# Fitting a minibinder to a DUF4168 protein

A glutamine sits at the heart of this binding site, a polar residue that meets two phenylalanines and a proline of the starting binder. It belongs to our target, a DUF4168 domain-containing protein from Gammaproteobacteria. The binder has 65 residues and three helices. All structures and binding effects described here are computed predictions, not experimental measurements.

Target sequence: MLKKMTALTALFIMALFSGSLQAQQPPAQQAPTPQAAPQIELTSELKSNFVSAYNDIMQIQMRYAQQLQSVTDEAEANGLQQAAQLEMQEAVEDNDLSIQEYNQIIQMASADPELLEELEAAIEAAS

Starting binder: SNFFPPDNLFALPFQALVRIIEKYRKGGEEERKELERLYDRVMEMFRRPPLNATEELIEILERLQ

In silico complex, binder last:
């Protein structure tokens, strides 16, 4: 069905979060500064947790993508997709990240080229 | 327009892959060549995912609606 194809794409910017309306994250706890929303501070530990989660997610996605290739039934395909999403969510949480923290780090990297380069290098080194 | 991404941004490459495969099975022969190129692009992201691929993945998903 699908044949080999070769393409590298590195295109982005998820502009949907750049609106500064603050992603509807409730400020459950306050930082010591007057910053209200995501309560995310990019410590070395948080970056390390993100890198581990991203690599785990990549492995999960590859495994489920292989299974999907042998599926011909739409209900089974949807079941694999749902199982993959649950497993990836668990991988994020097992690395001491909330889903909101993971998404925020992606958003921060998309708006900050130096952070993007730092995280991509860390991901490559750990993979 | 205002698009609010799904809560599972980490699932976007897989969601794109699933949609490509589904369209490949249902599409005509003309669409299959473009779908094969998109498949290769998404599979390369699995081998070396760029952190800034979110916009491209969303564009792929929108194209495949």
């Amino acid at each position: 069905m699908l044949k080999k194809m070769t393409a590298l794409t590195a295109l982005f910017i998820m502009a949907l979060f750049s609106g500064s309306l603050q992603a509807q994250q409730p400020p459950a706890q306050q930082a010591p500064t007057p910053q209200a929303a995501p309560q995310i501070e990019l410590t070395s530990e948080l970056k390390s947790n993100f890198v581990s989660a991203y690599n785990d997610i990549m492995q999960i996605q590859m495994r489920y993508a292989q299974q999907l290739q042998s599926v011909t039934d739409e209900a089974e395909a949807n079941g694999l997709q749902q199982a993959a999403q649950l497993e990836m969510q668990e991988a994020v949480e097992d690395n001491d990240l909330s889903i909101q923290e993971y998404n925020q780090i992606i958003q921060m990297a998309s708006a900050d080229p130096e952070l993007l380069e730092e995280l991509e290098a860390a991901i490559e080194a750990a993979s | 327009s205002n698009f609010f991404p799904p809560d599972n941004l980490f699932a976007l490459p897989f969601q794109a892959l699933v949609r490509i495969i589904e369209k490949y099975r249902k599409g005509g022969e003309e669409e299959r060549k473009e779908l094969e190129r998109l498949y290769d692009r998404v599979m390369e992201m699995f081998r070396r995912p760029p952190l800034n691929a979110t916009e491209e993945l969303i564009e792929i998903l929108e194209r495949l609606q």

That glutamine is target Q61. Around it, the binder's first helix lays F10 and F14 against the target's helices, and its second helix adds F46. In the following loop, binder L51 reaches target F50, Y54, L116 and L119. Each round makes one swap in the running best, initially the starting binder.

## Round 1: F to W at position 3

Binder F3, in the opening loop, only grazes target L16. The swap is predicted to be neutral. Tryptophan finds no lasting partner, and the binder shifts, gaining some contacts and losing others. This ring probably contributes little.

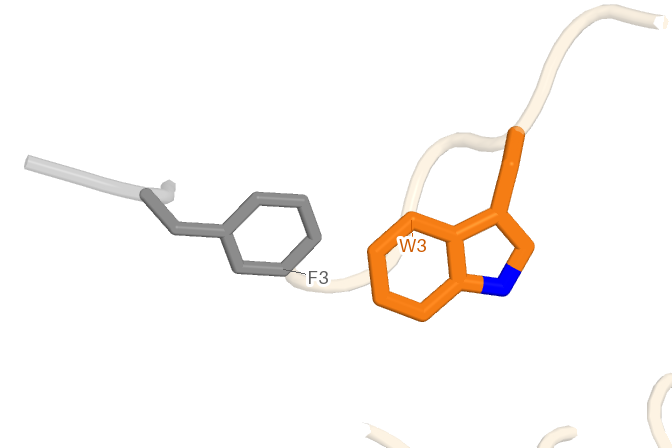
F to W at position 3, with the old side chain gray and the new one orange; target residues, blue in these close-ups, are too distant to appear here. Each close-up shows one of several predicted models, with close polar atoms joined by dashes; the text goes by what most predictions agree on, which may be fewer bonds.

## Round 2: F to T at position 4

Next along the loop, binder F4 has no regular partner on the target. Threonine comes out level in the prediction. It is equally unengaged, although the binder moves, so the aromatic ring appears dispensable.

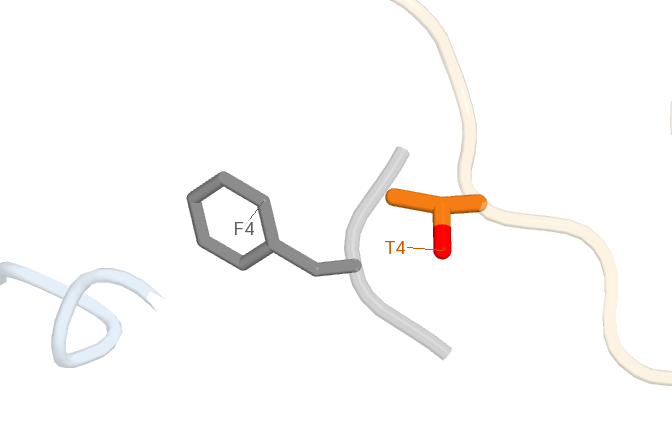
F to T at position 4, with no target residue near enough to draw.

## Round 3: E to M at position 56

Binder E56 lies in the third helix and makes no sustained contact with the target. The variant comes out behind in the prediction. It cannot be placed reliably on the target, so any explanation is tentative; the charged glutamate may support the binder's own fold.

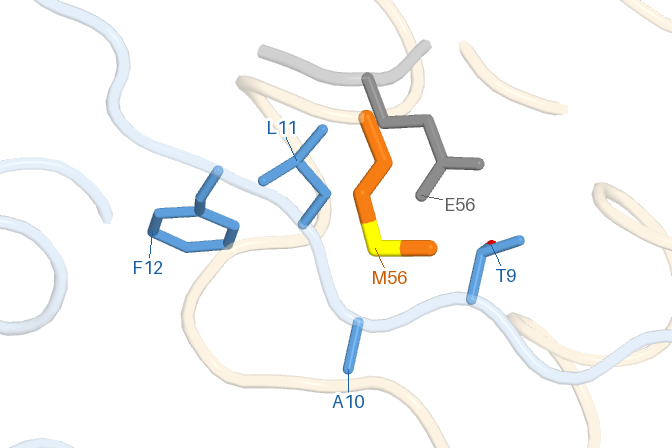
E to M at position 56, overlaid on the earlier pose near target T9, A10, L11 and F12.

## Round 4: F to I at position 46

In the second helix, binder F46 rests against target Q61 and M62. With isoleucine, the binder is predicted to bind much more tightly, and it becomes the running best.

I46 keeps both partners while the binder settles differently. Binder F14 and M43 now reach target A65, and the backbone hydrogen bond to target Q61 passes from binder F10 to F14. The smaller, branched side chain plausibly lets both helices seat better. A swap can therefore matter even when its own partners stay the same.

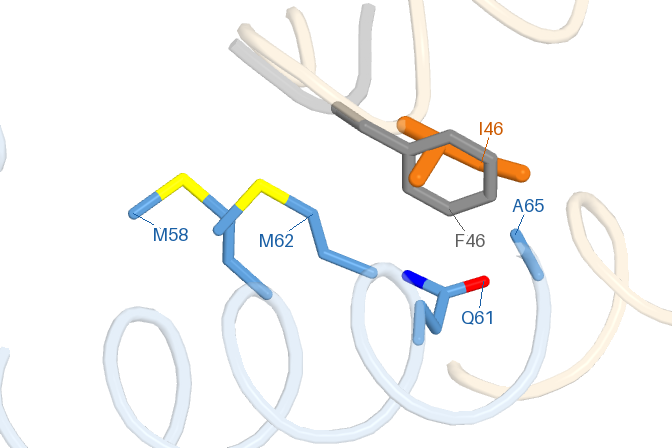
F to I at position 46, beside target M58, Q61, M62 and A65.

## Round 5: F to R at position 14

Binder F14, in the first helix, nestles among target Y64, A65, L68, L80, Q81 and A84, and its backbone bonds to target Q61. Arginine is predicted to destabilize the complex severely. No trustworthy arrangement emerges, so its contacts are unknown. A likely cause is the cost of burying a charge in a largely nonpolar pocket.

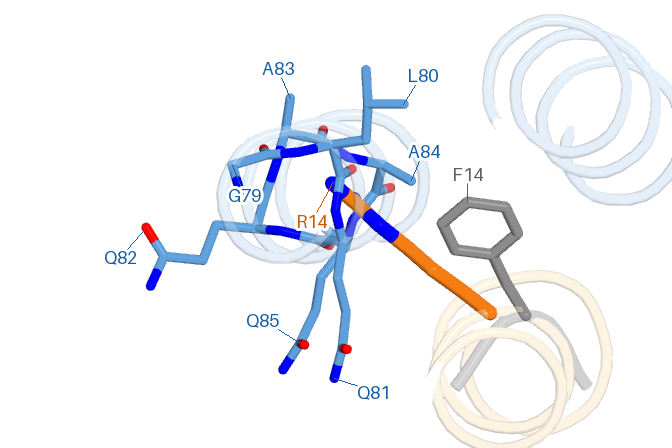
F to R at position 14, overlaid on the earlier pose beside target G79 through Q85.

## Round 6: R to K at position 63

Binder R63, in the third helix, has no firm hold on the target. Predicted binding is essentially unchanged. Lysine also stays free and keeps the positive charge, which probably explains the tolerance.

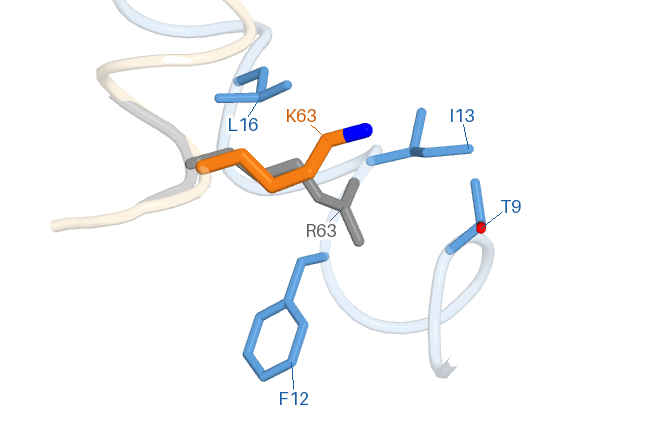
R to K at position 63, with target T9, F12, I13 and L16.

## Round 7: E to Y at position 34

Binder E34 sits in the second helix without a consistent target partner. The swap is predicted to be strongly deleterious. Tyrosine has no partner either, though the binder shifts and its E22 meets target E74. Those like charges may be unfavorable, but the contacts do not clearly explain so large a loss.

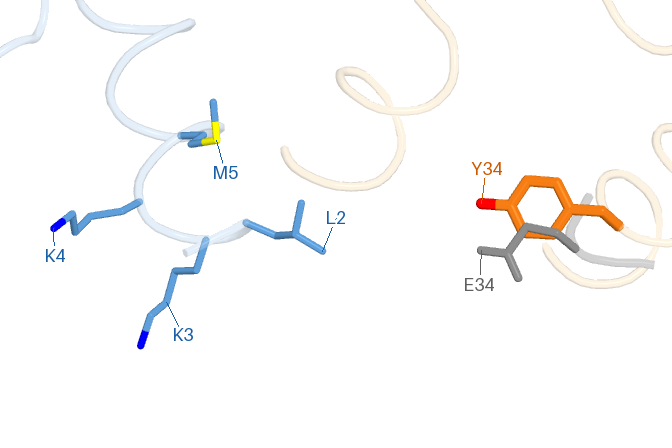
E to Y at position 34, with target L2, K3, K4 and M5.

## Round 8: I to V at position 21

Binder I21, in the first helix, leans on target L68. Valine comes out ahead in the prediction and joins I46 in the running best. It still touches target L68, from an adjusted pose. Valine keeps the branched, nonpolar character with one carbon fewer, which may let the helix fit more comfortably.

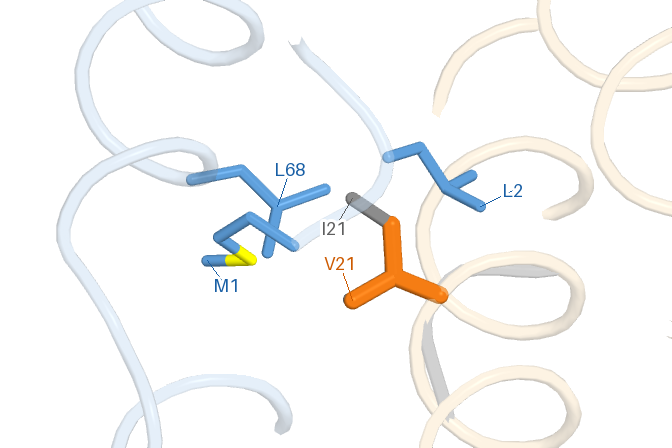
I to V at position 21, with target M1, L2 and L68.

## Round 9: N to G at position 52

Binder N52, in the loop after the second helix, lies against target S110 and L116. The glycine variant is predicted to bind more weakly. It only brushes those residues, although binder Y39 gains a hydrogen bond to target Q69. Removing the side chain probably costs packing and may loosen the loop.

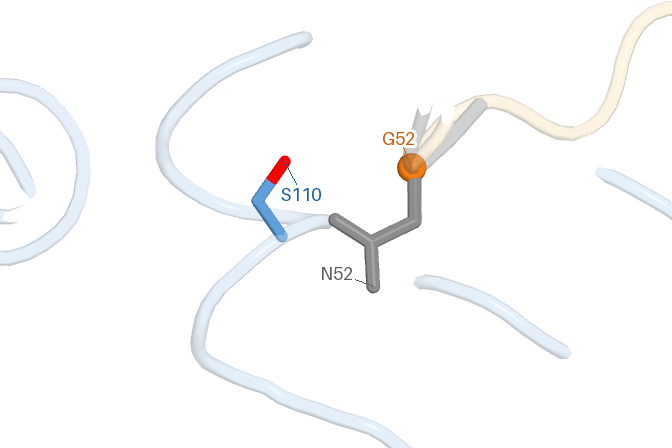
N to G at position 52, beside target S110.

## Round 10: F to L at position 4

Loop residue F4 of the binder still lacks a stable target contact. Leucine is predicted to be neutral. It gains no partner, again suggesting a minor position. The binder shifts and its Y39 bonds to target Q69, without evident benefit.

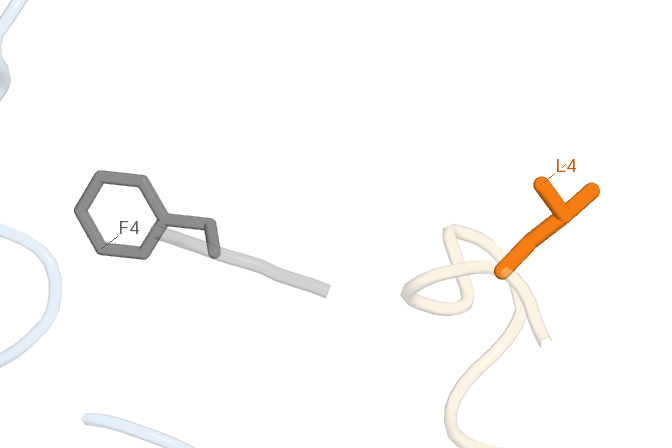
F to L at position 4, with no target residue within drawing range.

## Round 11: E to S at position 36

Binder E36, in the second helix, touches target M5. The variant is predicted to bind about as tightly as the running best. Serine loses that contact as the pose changes, so the contact is probably worth little.

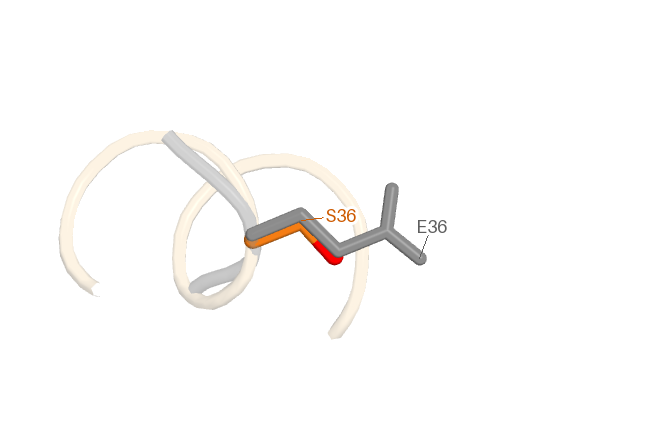
E to S at position 36, with no target residue close enough to show.

## Round 12: T to S at position 54

Binder T54, in the third helix, makes only glancing contact with target I106. Serine is predicted to destabilize the complex. The binder moves, but the contact remains marginal and offers no clear explanation. Threonine's extra methyl group may help shape the junction with the preceding loop.

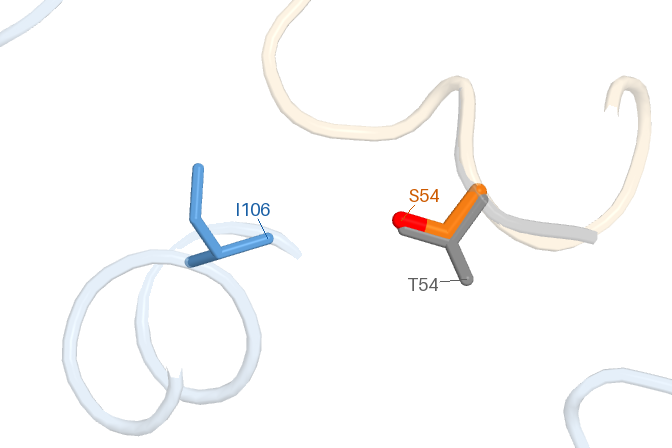
T to S at position 54, beside target I106.

## Round 13: F to L at position 3

In the running best, binder loop residue F3 just skims target P32. Leucine comes out neither ahead nor behind in the prediction. Like tryptophan, it forms no persistent contact, consistent with a position outside the working interface.

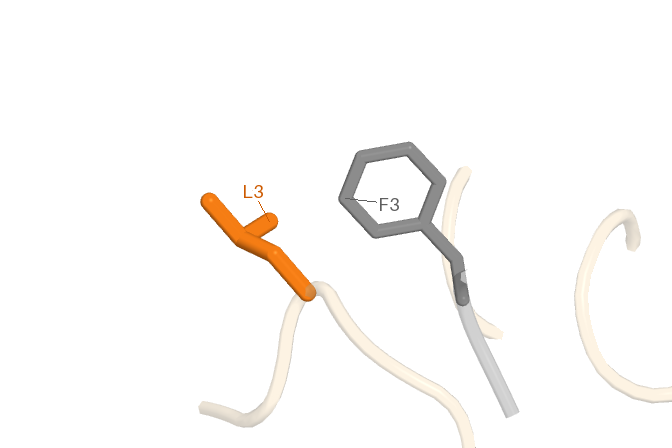
F to L at position 3, with the target too distant to draw.

## Round 14: N to H at position 52

This swap revisits binder N52, which meets target S110 and L116 from its loop. Histidine is predicted to be deleterious. It retains only target L116, while binder L17 leaves target L68 and binder R25 reaches target D73. Since both glycine and histidine fall behind, asparagine's intermediate size and polar amide may suit this spot.

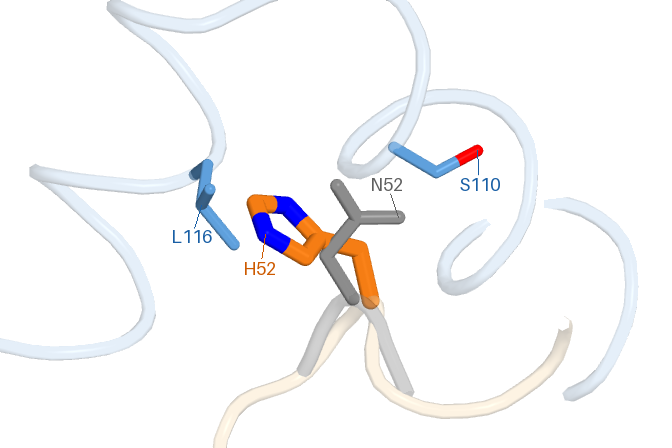
N to H at position 52, beside target S110 and L116.

## Round 15: R to W at position 37

Binder R37, in the second helix, does not consistently touch the target. The prediction shows little change in binding. The pose shifts, yet tryptophan stays unengaged; a large hydrophobic ring presumably needs a surface to cover before it can help.

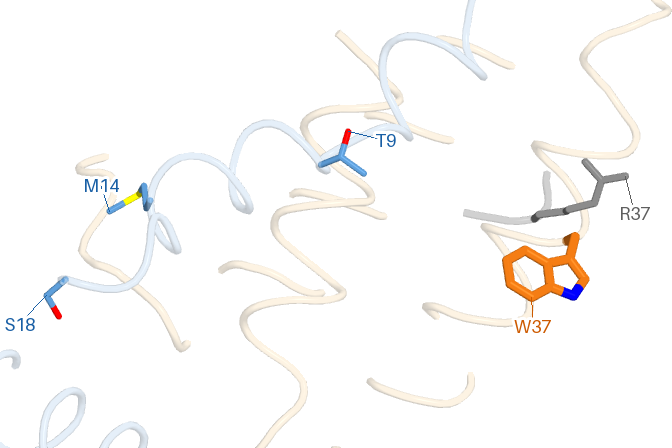
R to W at position 37, with target T9, M14 and S18.

## Round 16: F to W at position 4

Here a larger ring replaces binder F4, which has no fixed partner from its place in the opening loop. The swap is predicted to be neutral. The binder moves, but tryptophan finds no hold. Small polar, aliphatic and aromatic side chains all seem acceptable here.

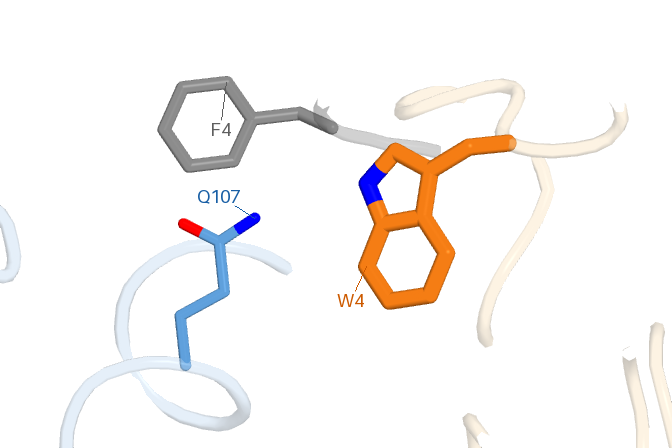
F to W at position 4, near target Q107.

## Round 17: L to H at position 9

Binder L9, early in the first helix, contacts target N103 and I106. Histidine comes out roughly even in the prediction. In a shifted pose it keeps target N103 and loses I106. The polar asparagine neighbor may make histidine tolerable.

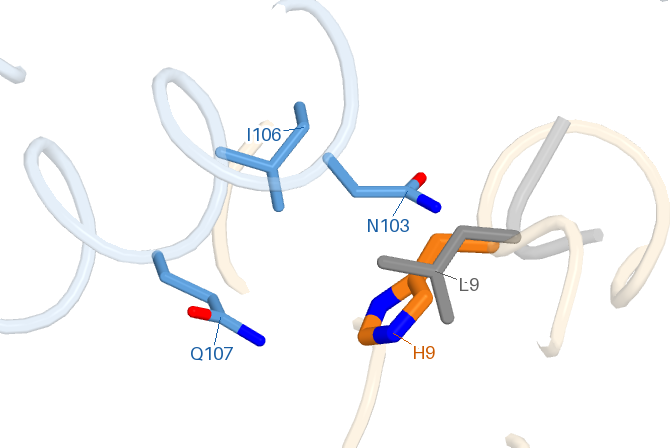
L to H at position 9, beside target N103, I106 and Q107.

## Round 18: P to S at position 50

Binder P50, in the loop beside L51, lightly brushes target Y54 and E120. Serine is predicted to stabilize the complex and is carried into the running best.

The backbone of S50 now forms a hydrogen bond with target Y54. Binder P49 moves from target Y54 and M58 to E120 and I123. Elsewhere, binder F10 gains target Q85, and binder L17 loses target L68. Proline restricts the backbone and lacks an amide hydrogen, so replacing it plausibly frees the loop to make the new bond.

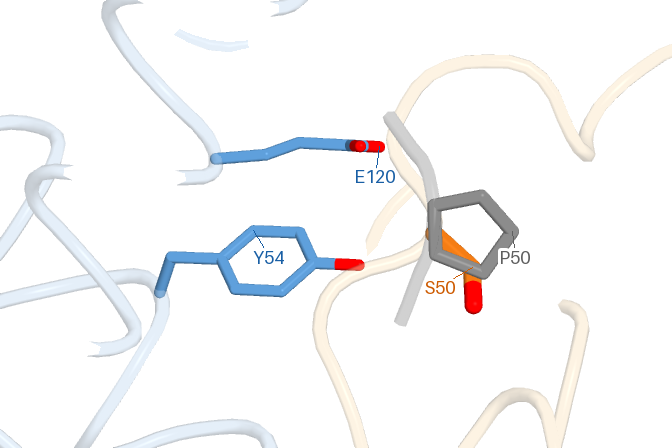
P to S at position 50, beside target Y54 and E120.

## Round 19: F to Y at position 14

From the first helix, binder F14 fills the pocket lined by target Q61, Y64, A65, L68, L80, Q81 and A84. Tyrosine is predicted to bind about equally well, so the running best keeps phenylalanine.

Y14 preserves most of the packing and the backbone bond to target Q61. It loses target L80 but adds a hydrogen bond to the backbone of target Y64. Binder L17 regains target L68, while binder F10 loses target I57. Set beside arginine, this result suggests that an uncharged aromatic ring is what suits the pocket.

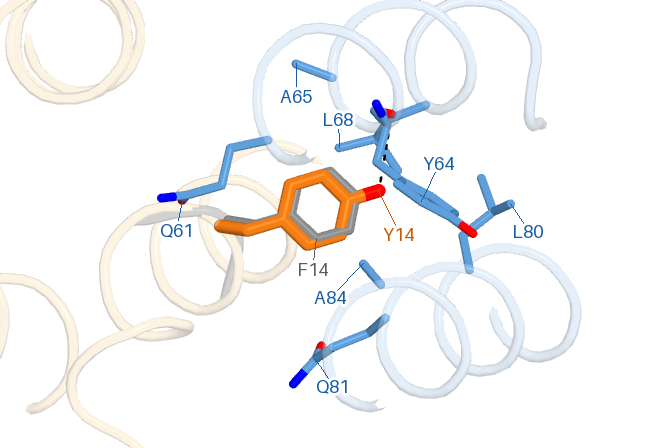
F to Y at position 14, among target Q61, Y64, A65, L68, L80, Q81 and A84.

## What the target wants

The best design combines F to I at position 46, I to V at position 21 and P to S at position 50. It is predicted to bind much more tightly than the starting binder, and its interface is modelled with confidence.

Final binder: SNFFPPDNLFALPFQALVRIVEKYRKGGEEERKELERLYDRVMEMIRRPSLNATEELIEILERLQ

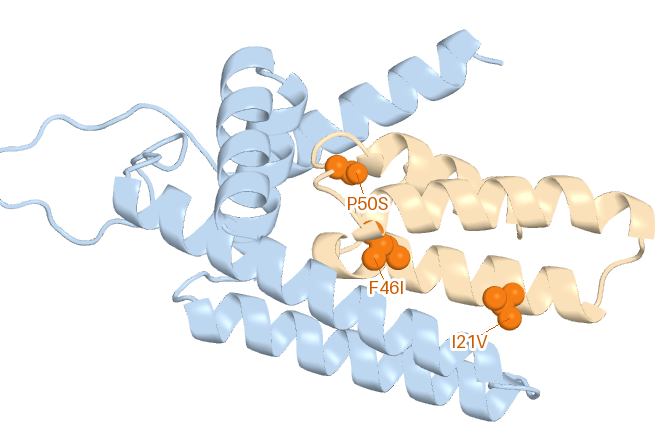
The final complex, with the target pale blue, the binder pale orange and the side chains changed from the start as orange spheres.

The predictions favor an aromatic ring at binder position 14, supported by compact, branched hydrophobic residues: I46 against target Q61 and M62, and V21 against target L68. Two other binder residues look like anchors, though neither is varied. F10 lies among target I57, M88, I99 and Y102, and L51 among target F50, Y54, L116 and L119.

In the binder's loop, the predictions prefer serine to proline at position 50, where the backbone bonds to target Y54, and asparagine to glycine or histidine at position 52. Binder positions 3, 4, 9, 36, 37 and 63 tolerate the swaps tried.

The largest predicted penalties come from arginine at binder position 14 and tyrosine at position 34. The predictions also favor keeping binder T54 and E56. Like binder E34, they show that a residue with little or no target contact is not always free to change.